Mutating a minibinder against a Vallitalea GerMN domain-containing protein

The starting design is an 89-residue minibinder that lays the face of its beta sheet across a loop-rich patch of its target, a GerMN domain-containing protein from Vallitalea. All structures and effects on binding here are computed predictions, plausible perhaps, but never measured.

Target sequence, possibly one domain of the protein: MYSVNKSLLVTCIAIGLITNSIMVKQSIFFYDFDQCEEGKIVNKEIEFKNNKNLEENIQYTLQSLFDNDDELNSFIPFGVKITNILYINGSLEIQISRNILNYGGTATEDALVNQILATVFDFEEINEFTLFIEDNDDLLVEGTSINKYTRNDWEERMKTIEEN

Starting binder sequence: MEYGFVFIGKYVFVLKKLDDGRYRLVVFNADAADEKLKEMFEKYGEIKDNKATLEFKNEEEAEKFVDAINEYFKKNPPKGRVTGPLKLP

This is the structural model for those sequences.
């Protein structure tokens, strides 16, 4: 009788540990204006079941960023969808729908670029990033192009943001 | 602390009430403003580095400006993203 209970306890502990190890926590990035009138980029942690591979985890995370609602201060137009993704050996390429272009102004473009780059480079496995827009257009509205953008480029960009 | 965050065309408005009863407004992409809109901004602040930073001494002054901005965009409907009229927080 008592030995059966001990066996069940060990099984329950093992199942609990396996279940806990299959969850992923990742950050998506938005803006906060409470303490900084010009806005401060901040993270929101999301939690989801680990997908089949890293590429699917990246896709889920970036799609979560693009599936924003009005409760999160986002400069990214509503309804953006990832239409293609490729992750190979530290290099990420994504293609997104053209409605990413439904904005105007350089301040808006700089802000939404920061949200995308911060979210991408929060994955330690990503060292280089390229953004395509559906129909092979790779220029954003105000002329930004993200092509083979490196982690070091992002780190330098973040220094400039923090100094200002 | 509460603030408004709204898109009106290419402009992004962040309007916040300060602890001392003043109001502060930041308008992103302000260099794109026409002469009329720039005059409205410059009455209460300055345009620098593609941003207008405005300050209002009390709620009455802020409300008058909010009304003027919303009237301007009724007469000059913006193209692009609009998430609402500007409102006091």
């Amino acid at each position: 009788m008592y030995s059966v209970n001990k066996s069940l306890l060990v099984t329950c502990i093992a199942i609990g540990l396996i279940t806990n190890s299959i969850m992923v926590k990742q950050s998506i990035f938005f803006y906060d204006f409470d303490q900084c009138e010009e806005g401060k980029i901040v993270n929101k942690e999301i939690e989801f079941k680990n997908n089949k591979n890293l590429e699917e985890n990246i896709q889920y995370t970036l799609q979560s960023l693009f599936d924003n609602d009005d409760e999160l201060n986002s400069f990214i137009p509503f309804g953006v969808k990832i239409t293609n993704i490729l992750y190979i050996n530290g290099s990420l390429e994504i293609q997104i729908s053209r409605n990413i272009l439904n904005y105007g102004g350089t301040a808006t473009e700089d802000a939404l670029v920061n949200q995308i780059l911060a979210t991408v480079f929060d994955f330690e496995e990503i060292n280089e990033f390229t953004l395509f827009i559906e129909d092979n257009d790779d220029l954003l509205v105000e002329g930004t192009s993200i092509n083979k953008y490196t982690r070091n480029d992002w780190e330098e960009r973040m220094k400039t943001i923090e100094e200002n | 602390m509460e603030y408004g965050f709204v898109f009106i065309g290419k402009y992004v408005f962040v309007l916040k009430k300060l602890d001392d009863g003043r109001y502060r407004l930041v308008v992103f992409n302000a260099d794109a403003a026409d002469e009329k809109l720039k005059e409205m901004f410059e009455k209460y602040g300055e345009i620098k580095d593609n941003k207008a930073t405005l300050e209002f001494k009390n709620e009455e002054e802020a409300e008058k400006f909010v009304d003027a901005i919303n009237e301007y965009f009724k007469k000059n409907p913006p193209k692009g993203r609009v998430t609402g009229p500007l409102k006091l927080p």

At the centre, the binder's Tyr3, Phe5, Phe7, Val12, Val14 and Phe28 gather around the target's Phe33 and Phe75. The binder's Arg24 and Lys51 form salt bridges with target Glu37 and Glu38, respectively. Its loop residues Lys10, Asn29 and Asn50 meet the target's Gly104 to Thr108, where a loop turns into a helix.

Is binding to the target lower or higher after A32L? Prediction: higher. Ala32, in a binder loop, makes no lasting contact, while the longer leucine just reaches target Gly105. Binder Phe28 trades target Glu38 for Phe75, and binder Lys16 and Asn29 gain hydrogen bonds to the target backbone at Phe33 and Gly104. These adjustments may matter more than the leucine's own light touch. A32L is carried forward in the running best.

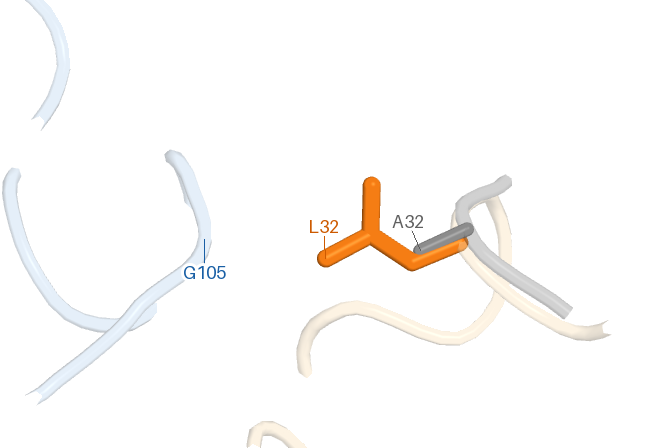
A32L beside target Gly105, with the old side chain gray, the new one orange and the target blue. Dashes in these pictures mark polar contacts in a single prediction; the description keeps to bonds found in a majority of the models.

With R24N, does the binder become less sticky toward the target? Prediction: yes, much less sticky. Arg24, on the binder's third strand, lies against target Glu37 and forms a salt bridge with it. Asparagine is shorter and uncharged, and the variant cannot be placed reliably on the target. The glutamate probably needs a partner with both reach and positive charge.

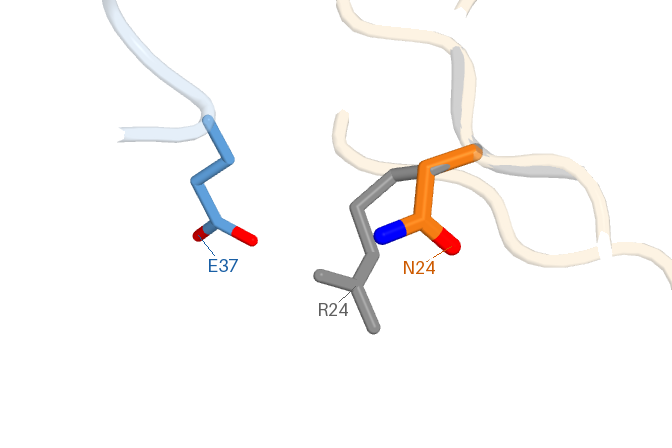
R24N overlaid on the earlier pose, with target Glu37.

True or false: relative to the running best, F7A would favor binding. Prediction: false; it would disfavor binding. Phe7, on the binder's first strand, rests against target Phe75, which alanine no longer reaches. Binder Arg81 gains a hydrogen bond to the backbone of target Ser74, but binder Tyr3, Lys16 and Asn29 each lose some packing. Removing the ring probably leaves Phe75 less well covered.

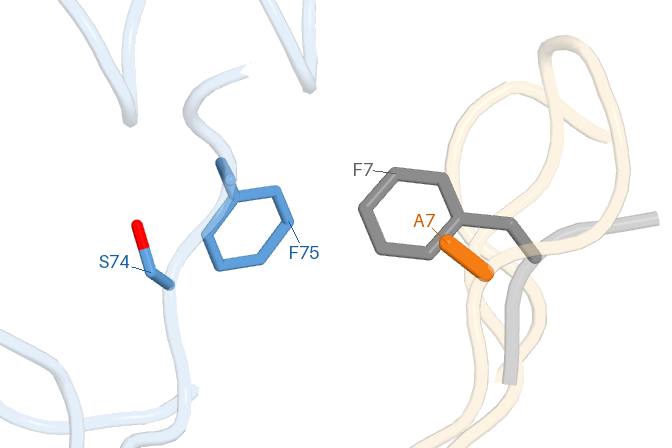
F7A with target Ser74 and Phe75.

Is the variant combining V14F, K16R and F28N a better binder than the running best? Prediction: no, it is far poorer, with no dependable bound arrangement. On the binder's second strand, Val14 touches target Phe33 and Lys16 hydrogen-bonds to the backbone of target Phe33 and Asp34. On the third, Phe28 spans target Phe33, Phe75 and Ala107. Crowding at position 14 or lost nonpolar surface at 28 could be responsible, but this variant cannot separate the mutations.

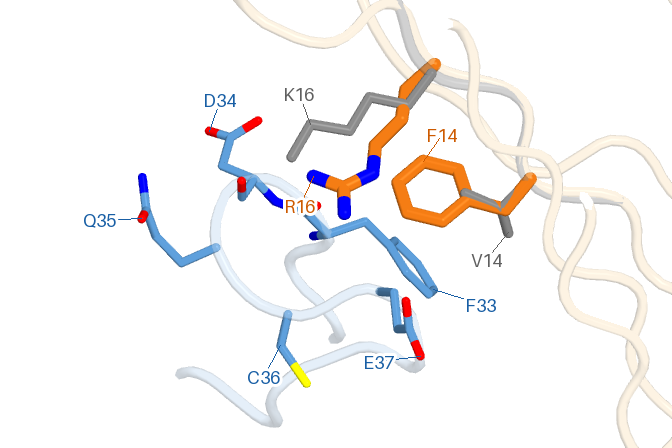
K16R and V14F overlaid on the earlier pose, with target Phe33 through Glu37.

Is F5S a neutral change as far as binding goes? Prediction: no, it is highly detrimental. Phe5, on the binder's first strand, nestles among target Phe33, Asn73, Ser74 and Phe75. With serine, the binder's placement becomes uncertain. A small polar side chain presumably leaves a hollow where the ring links the target's two phenylalanines.

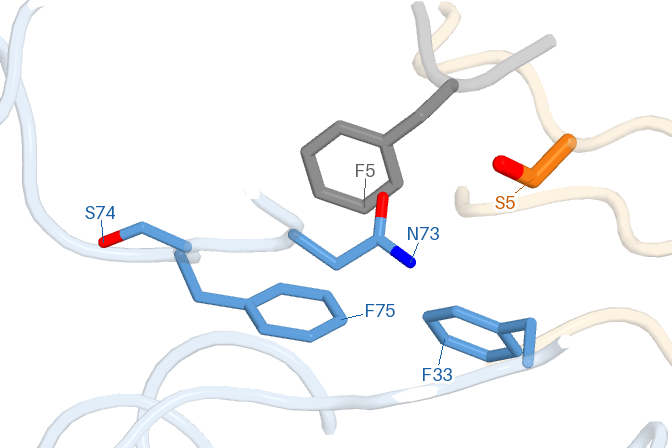
F5S with target Phe33, Asn73, Ser74 and Phe75.

Could K51V cost the binder some of its grip? Prediction: yes, the grip loosens greatly. In the running best, Lys51 on the fifth strand lies along target Glu38 and Ala107. Valine only grazes Glu38, and binder Asn29 also loses its packing against Ala107. Lysine's length and its positive charge near the glutamate probably both help, and valine offers neither.

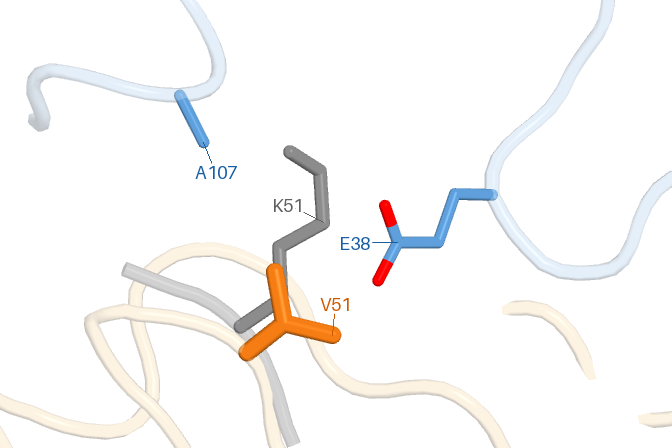
K51V with target Glu38 and Ala107.

Does V12T make binding lower or higher? Prediction: far lower. Val12, on the binder's second strand, presses against target Phe75. Threonine has almost the same shape but replaces a methyl with a hydroxyl, and no convincing complex emerges. The likely cost is burying a polar group against an aromatic ring without a good hydrogen-bond partner.

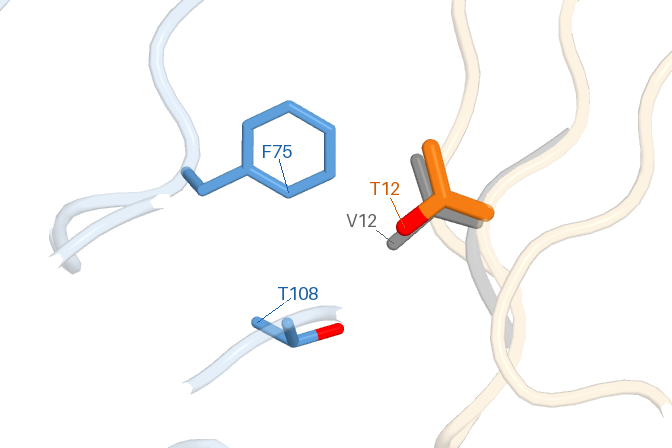
V12T with target Phe75 and Thr108.

Does the N50M variant stick less well to the target? Prediction: yes, far less well. Asn50, in a binder loop, hydrogen-bonds to target Thr106 and touches Ala107. Methionine only leans on Thr106, and binder Lys51 also loses touch with Ala107. A compact polar side chain seems to suit the start of this helix better than a long, oily one.

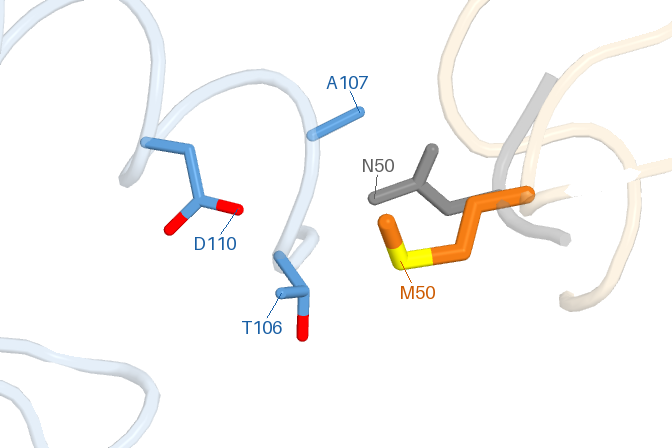
N50M with target Thr106, Ala107 and Asp110.

True or false: F5E would favor binding relative to the running best. Prediction: false; it would strongly disfavor binding. Glutamate puts a negative charge where the binder's ring sits among target Phe33, Asn73, Ser74 and Phe75, and the variant finds no clear position. Since serine fares badly too, the shared problem is probably loss of the ring, with charge burial a possible extra cost.

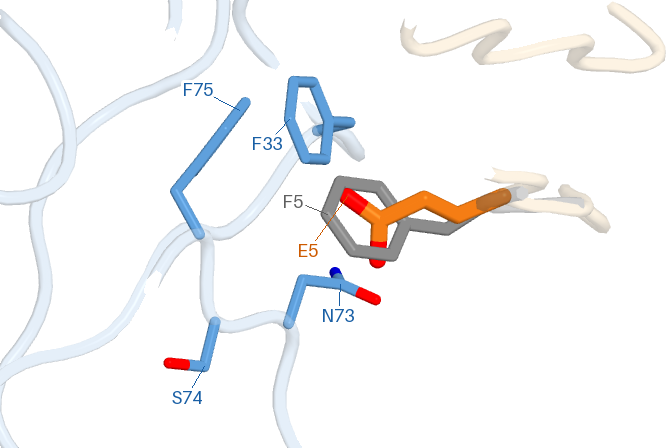
F5E overlaid on the earlier pose, with target Phe33, Asn73, Ser74 and Phe75.

Is the M1S version a better binder than the running best? Prediction: yes, it is the better binder. At the binder's N-terminus, methionine and serine alike only brush target Asp34. Elsewhere, binder Tyr3 and Lys51 lose some packing and Lys16 loses its hydrogen bond to target Phe33, so the contacts do not explain the gain. M1S joins A32L in the running best.

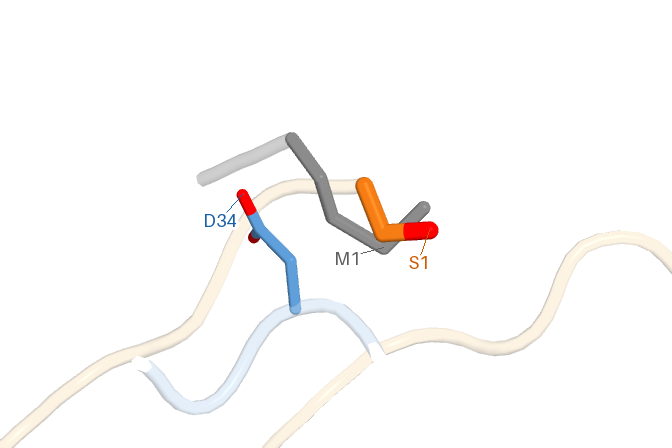
M1S with target Asp34.

As far as binding goes, is F28S neutral? Prediction: no, it is very harmful. Binder Phe28 connects the target's Phe33 and Phe75 with its Ala107, tying the aromatic patch to the helix. Serine is probably too small and polar to fill that space, and the modelled complex becomes unreliable.

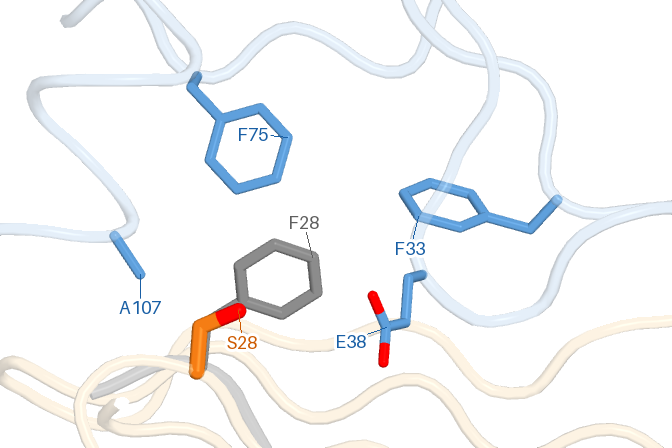
F28S overlaid on the earlier pose, with target Phe33, Glu38, Phe75 and Ala107.

Could F28R cost the binder some of its hold on the target? Prediction: yes, a great deal of it. Arginine is large and might in principle pair with nearby target Glu38, yet no trustworthy placement results. Size alone appears insufficient: the surface formed by target Phe33, Phe75 and Ala107 is nonpolar and probably accommodates a charge poorly.

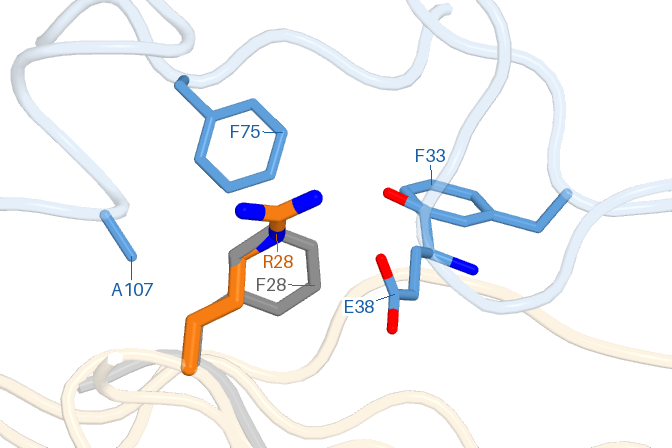
F28R overlaid on the earlier pose, with target Phe33, Glu38, Phe75 and Ala107.

After K10N, is binding lower or higher? Prediction: higher. Lys10, in a binder loop, rests on target Gly104. Asparagine keeps that contact and adds a hydrogen bond to the glycine's backbone. Glycine leaves its backbone accessible, so a short amide may fit here better than a long, flexible lysine. K10N is carried forward with M1S and A32L.

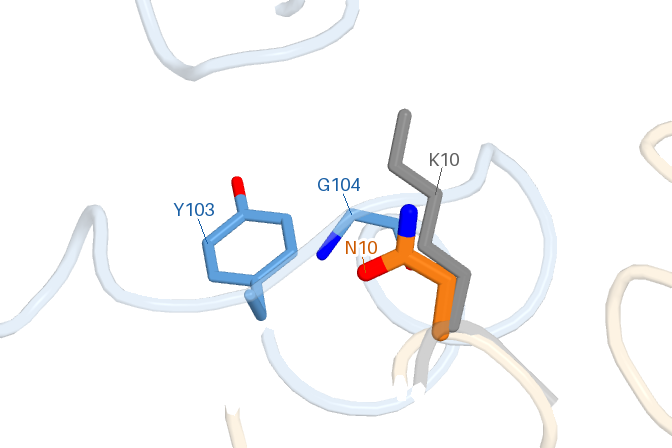
K10N with target Tyr103 and Gly104.

With V14G, does the binder become less sticky? Prediction: yes, much less. Binder Val14 sits against target Phe33, which glycine hardly reaches. Binder Tyr3 also loses its contacts with Phe33 and its hydrogen bond to target Asn73. Valine favors strand structure while glycine is flexible, so the mutation may both open a gap and unsettle the neighbouring strand.

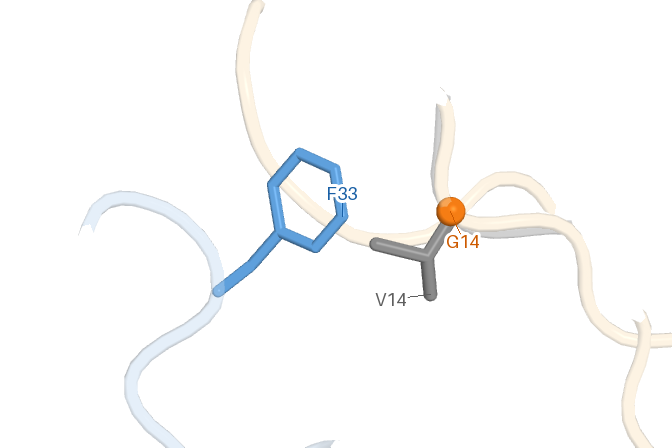
V14G with target Phe33.

True or false: compared with the running best, N29L would favor binding. Prediction: false; it would sharply disfavor binding. Binder Asn29 hydrogen-bonds to target Thr108 and to the backbone of Gly104, Thr106 and Ala107. Leucine is similar in size, but its side chain cannot form such bonds, which probably explains why the variant has no well-defined seat on the target.

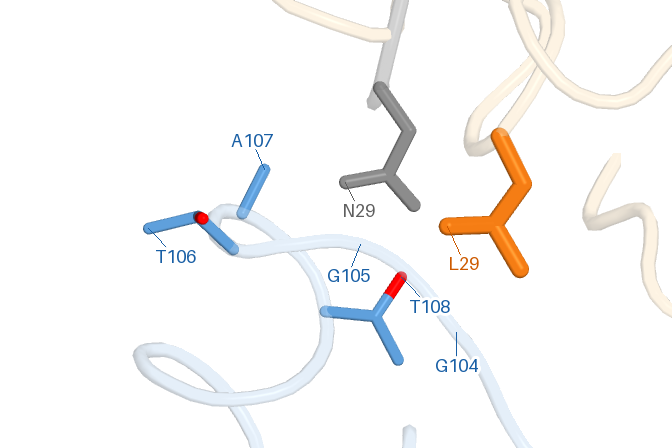
N29L with target Gly104 through Thr108.

Is the version with F7H, N29D and E55D a better binder than the running best? Prediction: yes, it is better. Binder His7 keeps a ring against target Phe75 and adds a hydrogen bond to the backbone of Ser74. Binder Asp29 bonds to the target backbone from Gly105 through Thr108, and its negative charge may suit the free NH groups at the start of a helix. Binder position 55, on the fifth strand, makes no lasting contact before or after.

Elsewhere, binder Tyr3 gains a hydrogen bond to target Asp32, while binder Asn10 and Asn50 lose theirs to target Gly104 and Thr106. No single mutation can take the credit, and all three enter the running best.

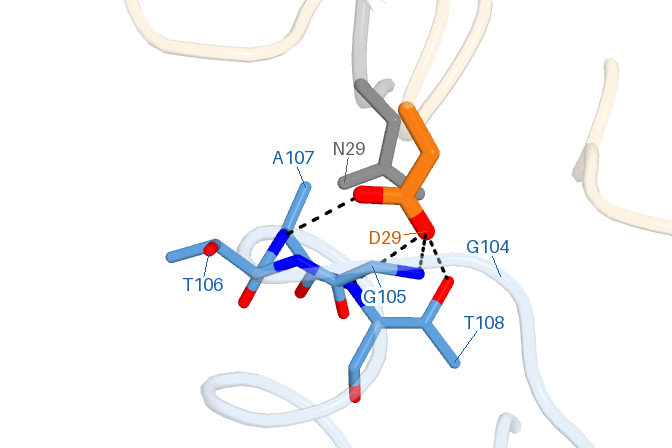
N29D with target Gly104 through Thr108.

Is F28M a neutral change for binding? Prediction: no, it is detrimental. Methionine touches the same target residues as phenylalanine: Phe33, Phe75 and Ala107. Binder Asn50 trades packing on target Thr106 for a hydrogen bond, and binder Lys51 loses contact with Ala107. The setback is milder than with serine or arginine, suggesting that nonpolar character matters most and a flat, rigid ring adds to the fit.

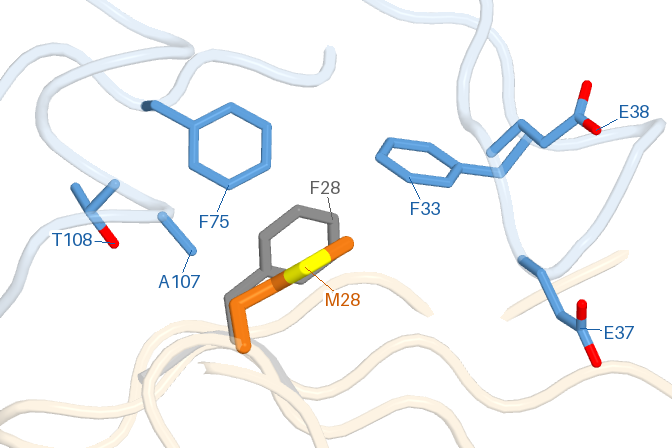
F28M with target Phe33, Phe75, Ala107 and nearby residues.

The best design overall carries M1S, F7H, K10N, N29D, A32L and E55D. It is predicted to bind far better than the starting design, and its interface is modelled with confidence.

Final binder sequence: SEYGFVHIGNYVFVLKKLDDGRYRLVVFDADLADEKLKEMFEKYGEIKDNKATLDFKNEEEAEKFVDAINEYFKKNPPKGRVTGPLKLP

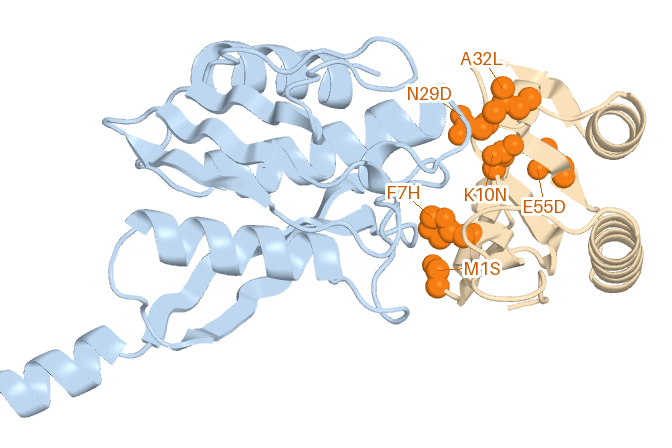
The whole final complex, with the target pale blue, the binder pale orange and the side chains that differ from the start as orange spheres.

For this target, the predictions favor a close nonpolar cover over its Phe33 and Phe75: phenylalanine at binder positions 5 and 28, valine at 12 and 14, and a ring at 7. Beside that core, they favor long, positive side chains at binder positions 24 and 51, facing target Glu37 and Glu38.

Along the target's Gly104 to Thr108, they favor compact hydrogen-bonding side chains, with aspartate or asparagine at binder position 29 and asparagine at 10 and 50. Leucine at 32 and serine at 1 also help, for less clear reasons. The changes they advise against are small, polar or charged replacements at 5 and 28, a hydroxyl at 12, stripping the side chain back at 7 or 14, short neutral residues opposite the glutamates, and oily residues at 29 or 50.